Interviewer: This site mixes two demands. Exposed greasy side chains, several of them aromatic, need covering, yet beside them lie a strand edge with polar backbone groups and a helix bearing acidic and amide side chains. How can one small binding surface satisfy both? The target is ribosome-binding factor A from Bacteroidota, and the binder is a nanobody. Residues are numbered sequentially along each chain.

Target sequence: MSVRQEKFEGIIQQHLADIFQRNPEFVNREFVTISKVEVSPDLGYAKVFLSLIKIQNRAEMLRMVNLQNGQIRKQLASKIRNQARIVPELNFIIDDSLDYAFHMDAVLKKVHDEDERKRNENK
Starting nanobody: EVQLVESGGGLVQAGESLRLSCAASGSNIFVVLWGWYRQPPGKQREGVAAINFNGQTLYAESVKGRFAISKANAKNTVYLQMNSLRPEDTAVYYCKVLYRGRFYWGQGTQVTVSS

In silico complex, binder last:
């Protein structure tokens, strides 16, 4: 992987993280981390790896981010206008290689308890 | 390569506060996820708190309302403010970071809370 690709990957990662911070609905308001970005050699295509601790919500989060792909890419284009000639096509991929399960007994319990509370409030 | 240095551990009495720090060494480090973990005596390591680049936070239920995670991006440093400490908070505390698709661990700092 070239230095140009690495630099561009970092730029995309930082801007996408900012876009998700400002537009939490794009990721279904989930706790989502962009774990890495991999860009094709021609800089026209980017794999964006998303990590979501709340495993049961991964499918819905991915559905939402895919529905919003065009809007996300549009905002990315405006942020990198002076840094790149090409705005890559975006492909959002669940990153399940992280060891979140190792540390998550207490955090997963917190997330589960929040879901139960919200369900009960809606009754 | 990322190296992590935790600091701020020590011996305190129940009800007191401590602030842990974890600094990531290296130039142009972009950490996307910071985590604090602890290993109580004779128990498995457990998650305590996490903060991502976006500023979203997660907490273990046992520390919610007492502990606060924060970051200083310009310093590549994450903090854990631990208030109203209890003897059951006694543990070795580790920071963990996600950088370029890989996790890195600190060496740990001891926190001991006496009754």

Designer: One caution first: the structures and the verdicts on binding all come from computation, and no experiment stands behind them.

Interviewer: The first step makes two mutations, Val31Ile in CDR1 and Ala50Ile in CDR2. What happens?

Designer: Predicted binding is stronger, and both mutations enter the reference. Neither original residue has a lasting target contact. Ile31 still has none, but Ile50 now reaches the target's Phe31 and Ile53. A larger greasy side chain probably suits that greasy patch, though the two mutations are not separated.

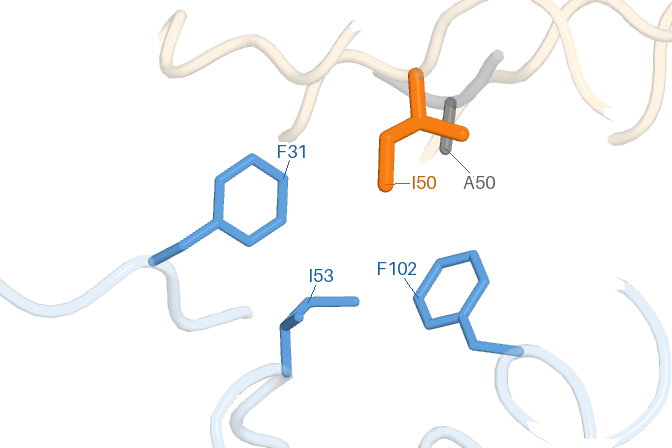
Ala50Ile, with the old side chain in gray, the new one in orange and the target's Phe31, Ile53 and Phe102 in blue. In every panel, a dashed line is a polar contact in that particular model; the discussion ignores those that don't recur across predictions.

Interviewer: Next come Phe30Leu in CDR1, Asn52Leu in CDR2 and Arg100Asn in CDR3.

Designer: This step is predicted to impair binding, so the reference stands. Leu30 keeps the target's Gln13 and Gln14 but loses Ala17. The Asn52 side chain had hydrogen-bonded to the backbone of the target's Val32; Leu52 only touches Val32 and Phe31. Arg100 gives up a salt bridge with the target's Glu6, and Asn100 merely grazes Ser35 and Lys36. Losing that charge pairing is a likely cost, but the three mutations come together.

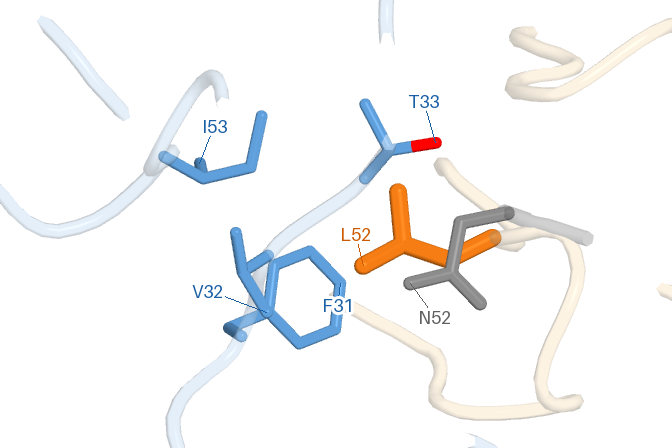
Asn52Leu, shown with the target's Phe31, Val32, Thr33 and Ile53.

Interviewer: Now Thr57Trp in CDR2, with Lys96Asp and Gly101Leu in CDR3.

Designer: Predicted binding is weaker, and none of the three is kept. Trp57 touches the target's Phe31 as lightly as Thr57 did, and residue 96 has no lasting contact either way. At 101, the glycine's backbone hydrogen bond with the target's Ser35 gives way to contact between Leu101 and the target's Leu98. That lost bond may matter, but the whole pose also shifts.

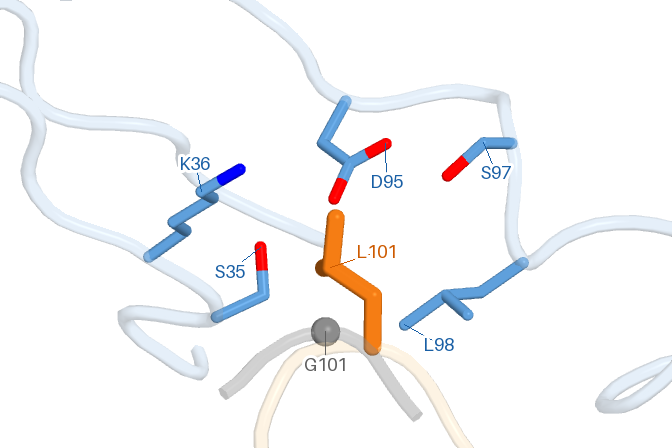
Gly101Leu, shown with the target's Ser35, Lys36, Asp95, Ser97 and Leu98.

Interviewer: The following step combines Val32Leu in CDR1 with Asn52Met and Phe53Thr in CDR2.

Designer: It is predicted to bind much more weakly, and the reference is unchanged. In that reference, Val32 touches the target's Gln13 and bonds through its backbone to Thr33, Asn52 holds the backbone of the target's Val32, and Phe53 covers Ala17 and Thr33. The model settles on no reliable placement for the variant, so its new contacts can't be read. Met52 cannot replace the amide's hydrogen bonding, which may contribute.

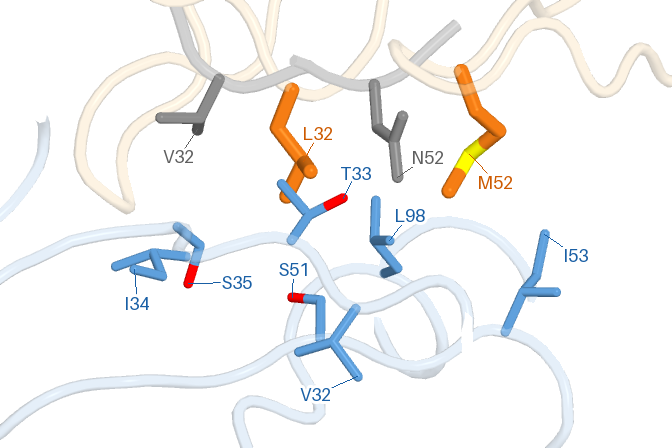
Val32Leu and Asn52Met, shown with the target's Val32, Thr33, Ile34, Ser35, Ser51, Ile53 and Leu98.

Interviewer: What about Asn54Arg in CDR2 with Phe103Val in CDR3?

Designer: Predicted binding drops sharply, and both are discarded. Asn54 had rested against the target's Gln21 and Phe103 against its Leu98. Again the modelled pose is too uncertain to show what replaces them. Arg54 brings length and charge while Val103 removes an aromatic ring; either could hurt, and nothing here tells them apart.

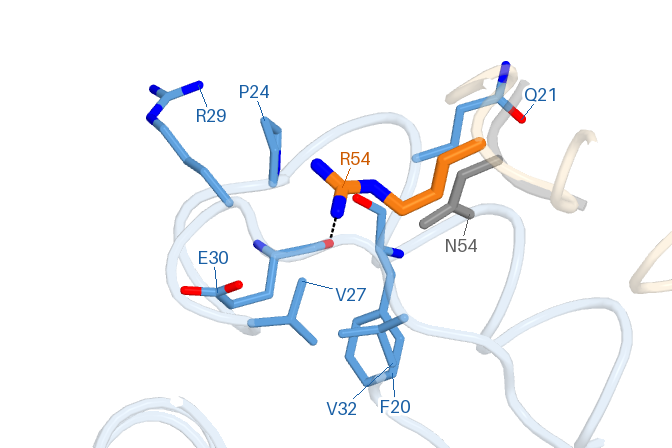
Asn54Arg, shown with the target's Phe20, Gln21, Pro24, Val27, Arg29, Glu30 and Val32.

Interviewer: Phe30Leu and Gly101Leu now return, joined by Phe53Ala in CDR2.

Designer: This time the combination is predicted to improve binding, and all three mutations are carried forward. Leu30 keeps only the target's Gln13, and Ala53 just brushes Ala17, so contact is lost at both places. Leu101 swaps the glycine's backbone bond for side-chain contact with the target's Ser35. Elsewhere, Asn52 gains a hydrogen bond to Thr33, and the Asn54 side chain gains one to the backbone of the target's Val32. Those polar bonds may help, but the contacts don't settle why this set succeeds.

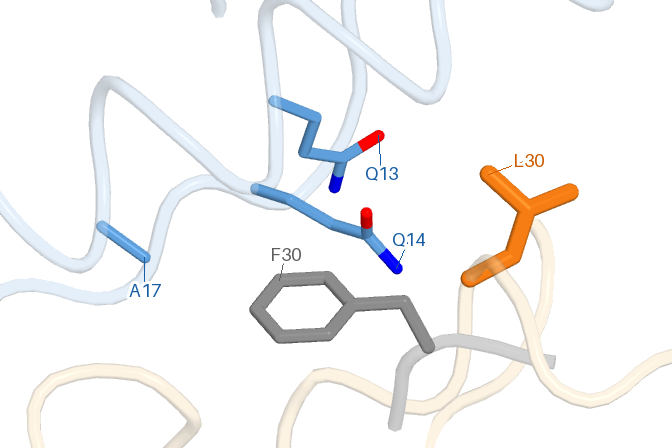
Phe30Leu, shown with the target's Gln13, Gln14 and Ala17.

Interviewer: With that as the reference, the next step pairs Val32Gly in CDR1 with Asn54Phe in CDR2.

Designer: The pair is predicted to bind more weakly and is dropped. Phe54 trades the asparagine's hydrogen bond for broad contact with the target's Ala17, Phe20, Gln21, Val32 and Ile34. Gly32, however, loses the valine's contact with Thr33, and the bond from Asn52 to Thr33 goes too. Those losses may outweigh the aromatic gain.

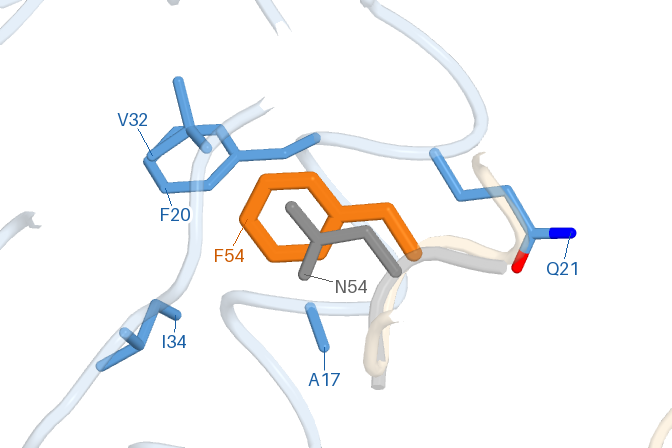
Asn54Phe, shown with the target's Ala17, Phe20, Gln21, Val32 and Ile34.

Interviewer: Asn54Phe is tried again, now with Thr57Ile, also in CDR2.

Designer: Predicted binding is stronger, and both mutations join the reference. Phe54 covers the same five target residues as before, again at the cost of its hydrogen bond, while Ile57 lightly touches Phe31, Lys109 and Lys110. A large aromatic plausibly suits the greasy part of this surface. Val32 stays in the binder here, but Thr57Ile also differs from the previous step, so the credit is shared.

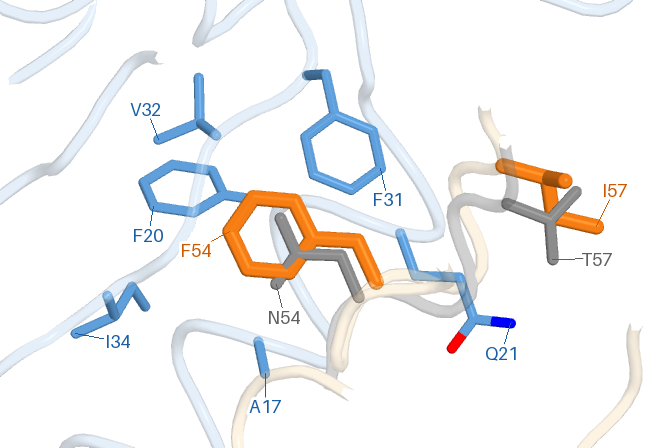
Asn54Phe and Thr57Ile, shown with the target's Ala17, Phe20, Gln21, Phe31, Val32 and Ile34.

Interviewer: Then one change per loop: Leu33Met in CDR1, Asn52His in CDR2 and Leu101Met in CDR3.

Designer: The trio is predicted to impair binding severely, so the reference holds. Before it, Leu33 touches the target's Phe31 and Phe102, Asn52 bonds to the backbone of Val32, and Leu101 meets Ser35 and Lys36. No trustworthy pose emerges afterwards. The contacts can't say which replacement is at fault.

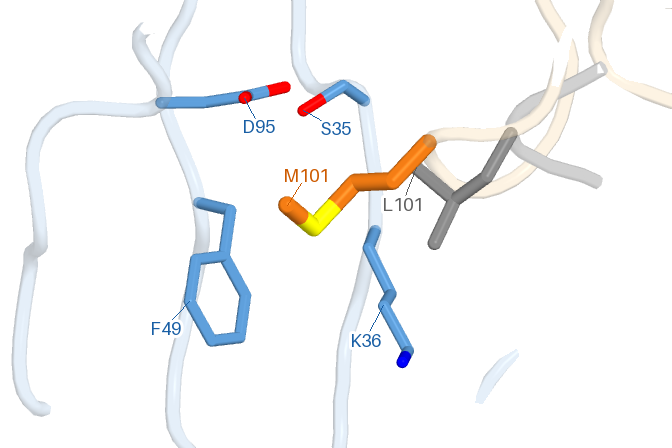
Leu101Met, shown with the target's Ser35, Lys36, Phe49 and Asp95.

Interviewer: And Leu33Glu in CDR1 with Leu58Phe and Tyr59Gln at the far end of CDR2?

Designer: Much weaker predicted binding; none is kept. Leu33 sits against the target's Phe31 and Phe102, Leu58 against Phe31, Leu108, Lys109 and Lys110, and Tyr59 shares a backbone hydrogen bond with Lys109 while touching Val111. The variant has no dependable pose. Placing Glu33's negative charge beside two phenylalanines is a likely problem, though not an isolated one.

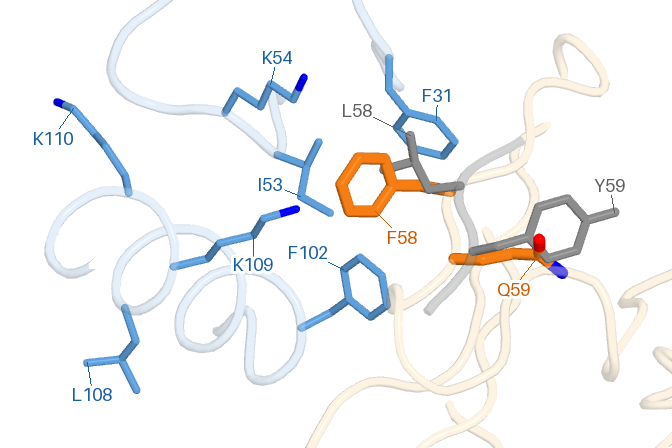
Leu58Phe and Tyr59Gln, shown with the target's Phe31, Ile53, Lys54, Phe102, Leu108, Lys109 and Lys110.

Interviewer: Next are three CDR2 mutations, Phe54Trp, Gln56Trp and Leu58Ile.

Designer: The reference survives, because this set is predicted to bind far more weakly. Phe54 already covers its five target residues, and the Gln56 side chain hydrogen-bonds to the backbones of the target's Glu30 and Val32. The model can't place the new trio reliably. Trp56 is bulky and lacks the amide, a plausible cost.

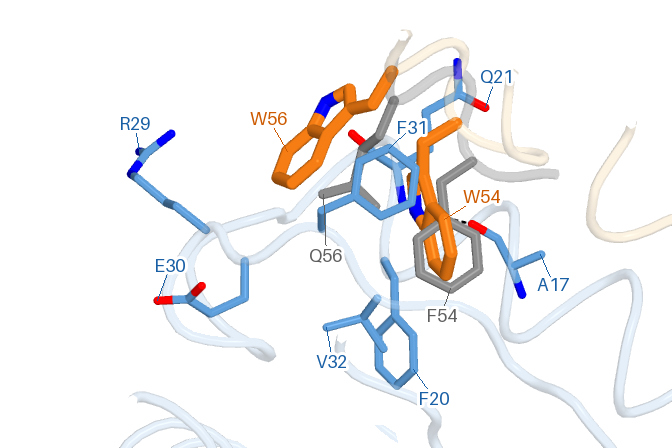
Phe54Trp and Gln56Trp, shown with the target's Ala17, Phe20, Gln21, Arg29, Glu30, Phe31 and Val32.

Interviewer: CDR2 changes again, with Ile50Leu, Asn52Leu and Tyr59Lys.

Designer: Predicted binding is again far weaker, and all three are rejected. Ile50 had touched the target's Phe31, Asp105 and Leu108, while Asn52 and Tyr59 kept their hydrogen bonds. Nothing firm can be read from the new model. Leu52 can't form the asparagine's side-chain bond, which may be part of the cost; Ile50Leu is a subtle change whose share is unknown.

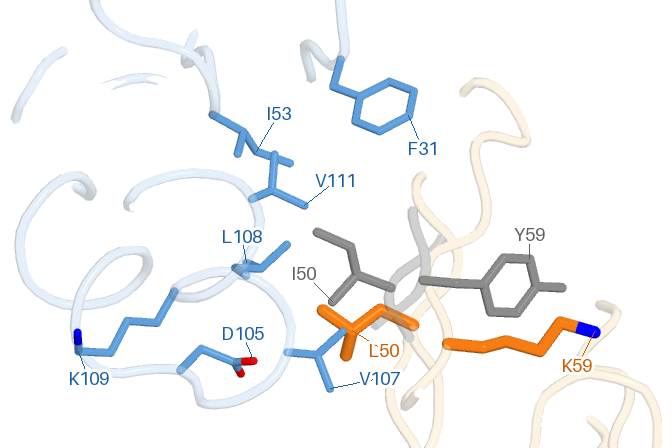
Ile50Leu and Tyr59Lys, shown with the target's Phe31, Ile53, Asp105, Val107, Leu108, Lys109 and Val111.

Interviewer: How do Phe54Val, Gln56Tyr and Leu58Val fare?

Designer: They are predicted to impair binding badly, leaving the reference as it was. The same three positions are at stake: the aromatic at 54, the amide at 56 and the leucine at 58. The resulting pose is unreliable. Val54 is smaller and has no ring, so it probably covers less of the greasy surface.

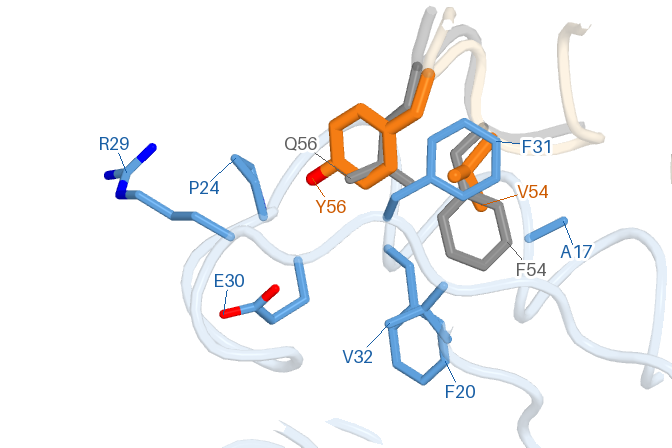
Phe54Val and Gln56Tyr, shown with the target's Ala17, Phe20, Pro24, Arg29, Glu30, Phe31 and Val32.

Interviewer: Val32Gly and Leu33Met reappear in CDR1, this time with Tyr99Ser in CDR3.

Designer: Together they are predicted to bind more tightly, and all three enter the reference. Gly32 replaces the valine's side-chain contact with a backbone hydrogen bond to the target's Thr33. Met33 leaves Phe31 for Ile53 and keeps Phe102. Tyr99 had no lasting contact, and Ser99 only skims Ser35. Nearby, Asn28 reaches Glu6, and the backbone of Ile31 bonds to Gln13. Small Gly32 may let the loop sit closer, but the mutations aren't separated.

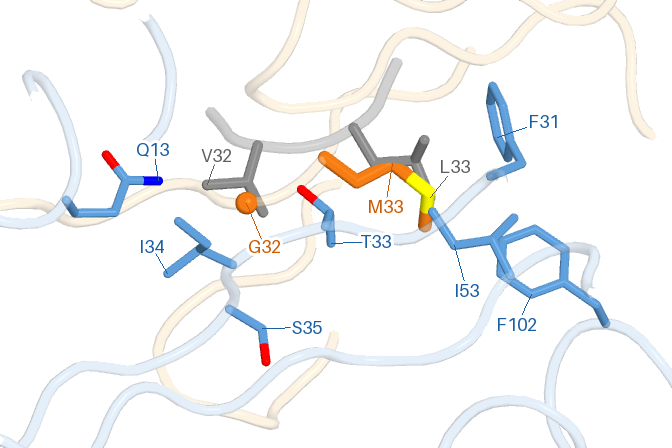
Leu33Met and Val32Gly, shown with the target's Gln13, Phe31, Thr33, Ile34, Ser35, Ile53 and Phe102.

Interviewer: The next step brings larger rings, Leu30Trp in CDR1 and Tyr at 101, Leu101Tyr, in CDR3, plus Leu58Ile in CDR2.

Designer: Predicted binding is much weaker, and the reference remains. Tyr101 actually gains hydrogen bonds to the target's Asp95 and Ser97, though it loses Phe49. Trp30 moves from Gln13 to Gly10, and Ile58 keeps Phe31 but loses Lys54. Contacts from Asn28, Ile31 and Asn52 disappear as well. The added bulk may disturb those neighbors, but the contacts don't fully explain so large a drop.

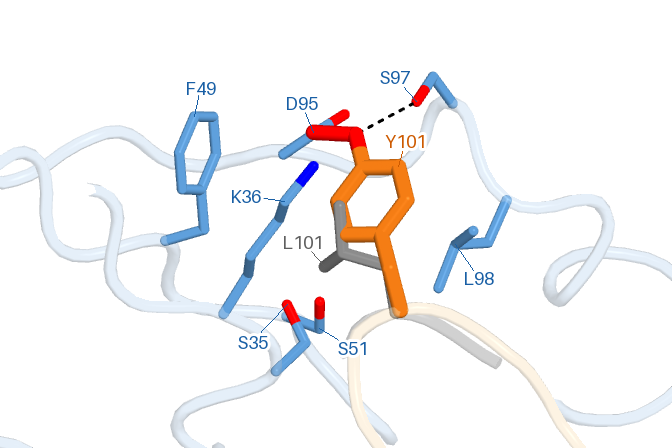
Leu101Tyr, shown with the target's Ser35, Lys36, Phe49, Ser51, Asp95, Ser97 and Leu98.

Interviewer: And Gly32Gln in CDR1 with Ala53Val and Phe54Leu in CDR2?

Designer: This is predicted to bind far more weakly, so none is adopted. Gln32 reaches the backbones of the target's Ile34 and Ser35, but the glycine's backbone bond to Thr33 is gone. Ala53 loses a similar backbone bond, and Val53 only skims Ala17 and Gln21. Leu54 keeps Ala17, Phe20 and Val32 but gives up Gln21, Thr33 and Ile34. A smaller side chain without a ring plausibly covers less here.

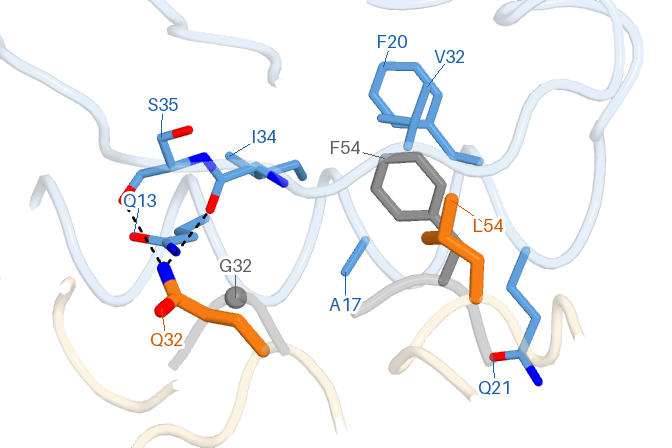
Phe54Leu and Gly32Gln, shown with the target's Gln13, Ala17, Phe20, Gln21, Val32, Ile34 and Ser35.

Interviewer: Which design stands at the end?

Designer: The one that gained Val32Gly, Leu33Met and Tyr99Ser. Its predicted binding is far stronger than the starting nanobody's.

Final design: EVQLVESGGGLVQAGESLRLSCAASGSNILIGMWGWYRQPPGKQREGVAIINAFGQILYAESVKGRFAISKANAKNTVYLQMNSLRPEDTAVYYCKVLSRLRFYWGQGTQVTVSS

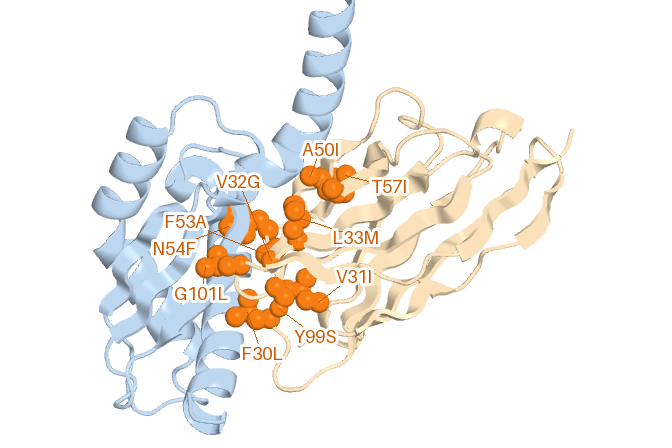
The whole final complex, with the target in pale blue, the binder in pale orange and the side chains that differ from the start as orange spheres.

Interviewer: So what does this target want from a binder?

Designer: The predictions favor an aromatic centerpiece in CDR2. Phe54 covers the target's Ala17, Phe20, Gln21 and the strand from Val32 to Ile34, and sets containing Arg, Trp, Val or Leu there all lose. Around it, Ile50, Met33 and Leu58 supply greasy contact with Phe31, Ile53 and Phe102, while Leu101 reaches Lys36, Phe49 and Asp95.

Interviewer: And the polar side of the problem?

Designer: Keep amides at 52 and 56. Asn52 bonds to the backbone of the target's Val32, and every set replacing it with Leu, Met or His loses, as do those putting Trp or Tyr at 56. Keep Arg100 too, since its positive charge pairs with the target's acidic helix, with Glu9 in the final model. Small residues at 32 and 53 let the binder's backbone bond to Thr33, although Gly32 succeeds only in one of its two combinations.

Interviewer: What should a designer avoid?

Designer: Charge facing the phenylalanines, extra bulk at 30 or 101, and trading the CDR2 amides for greasy or aromatic side chains. These remain leanings rather than rules: the mutations always come in groups, so no single position is proven decisive, even in the predictions.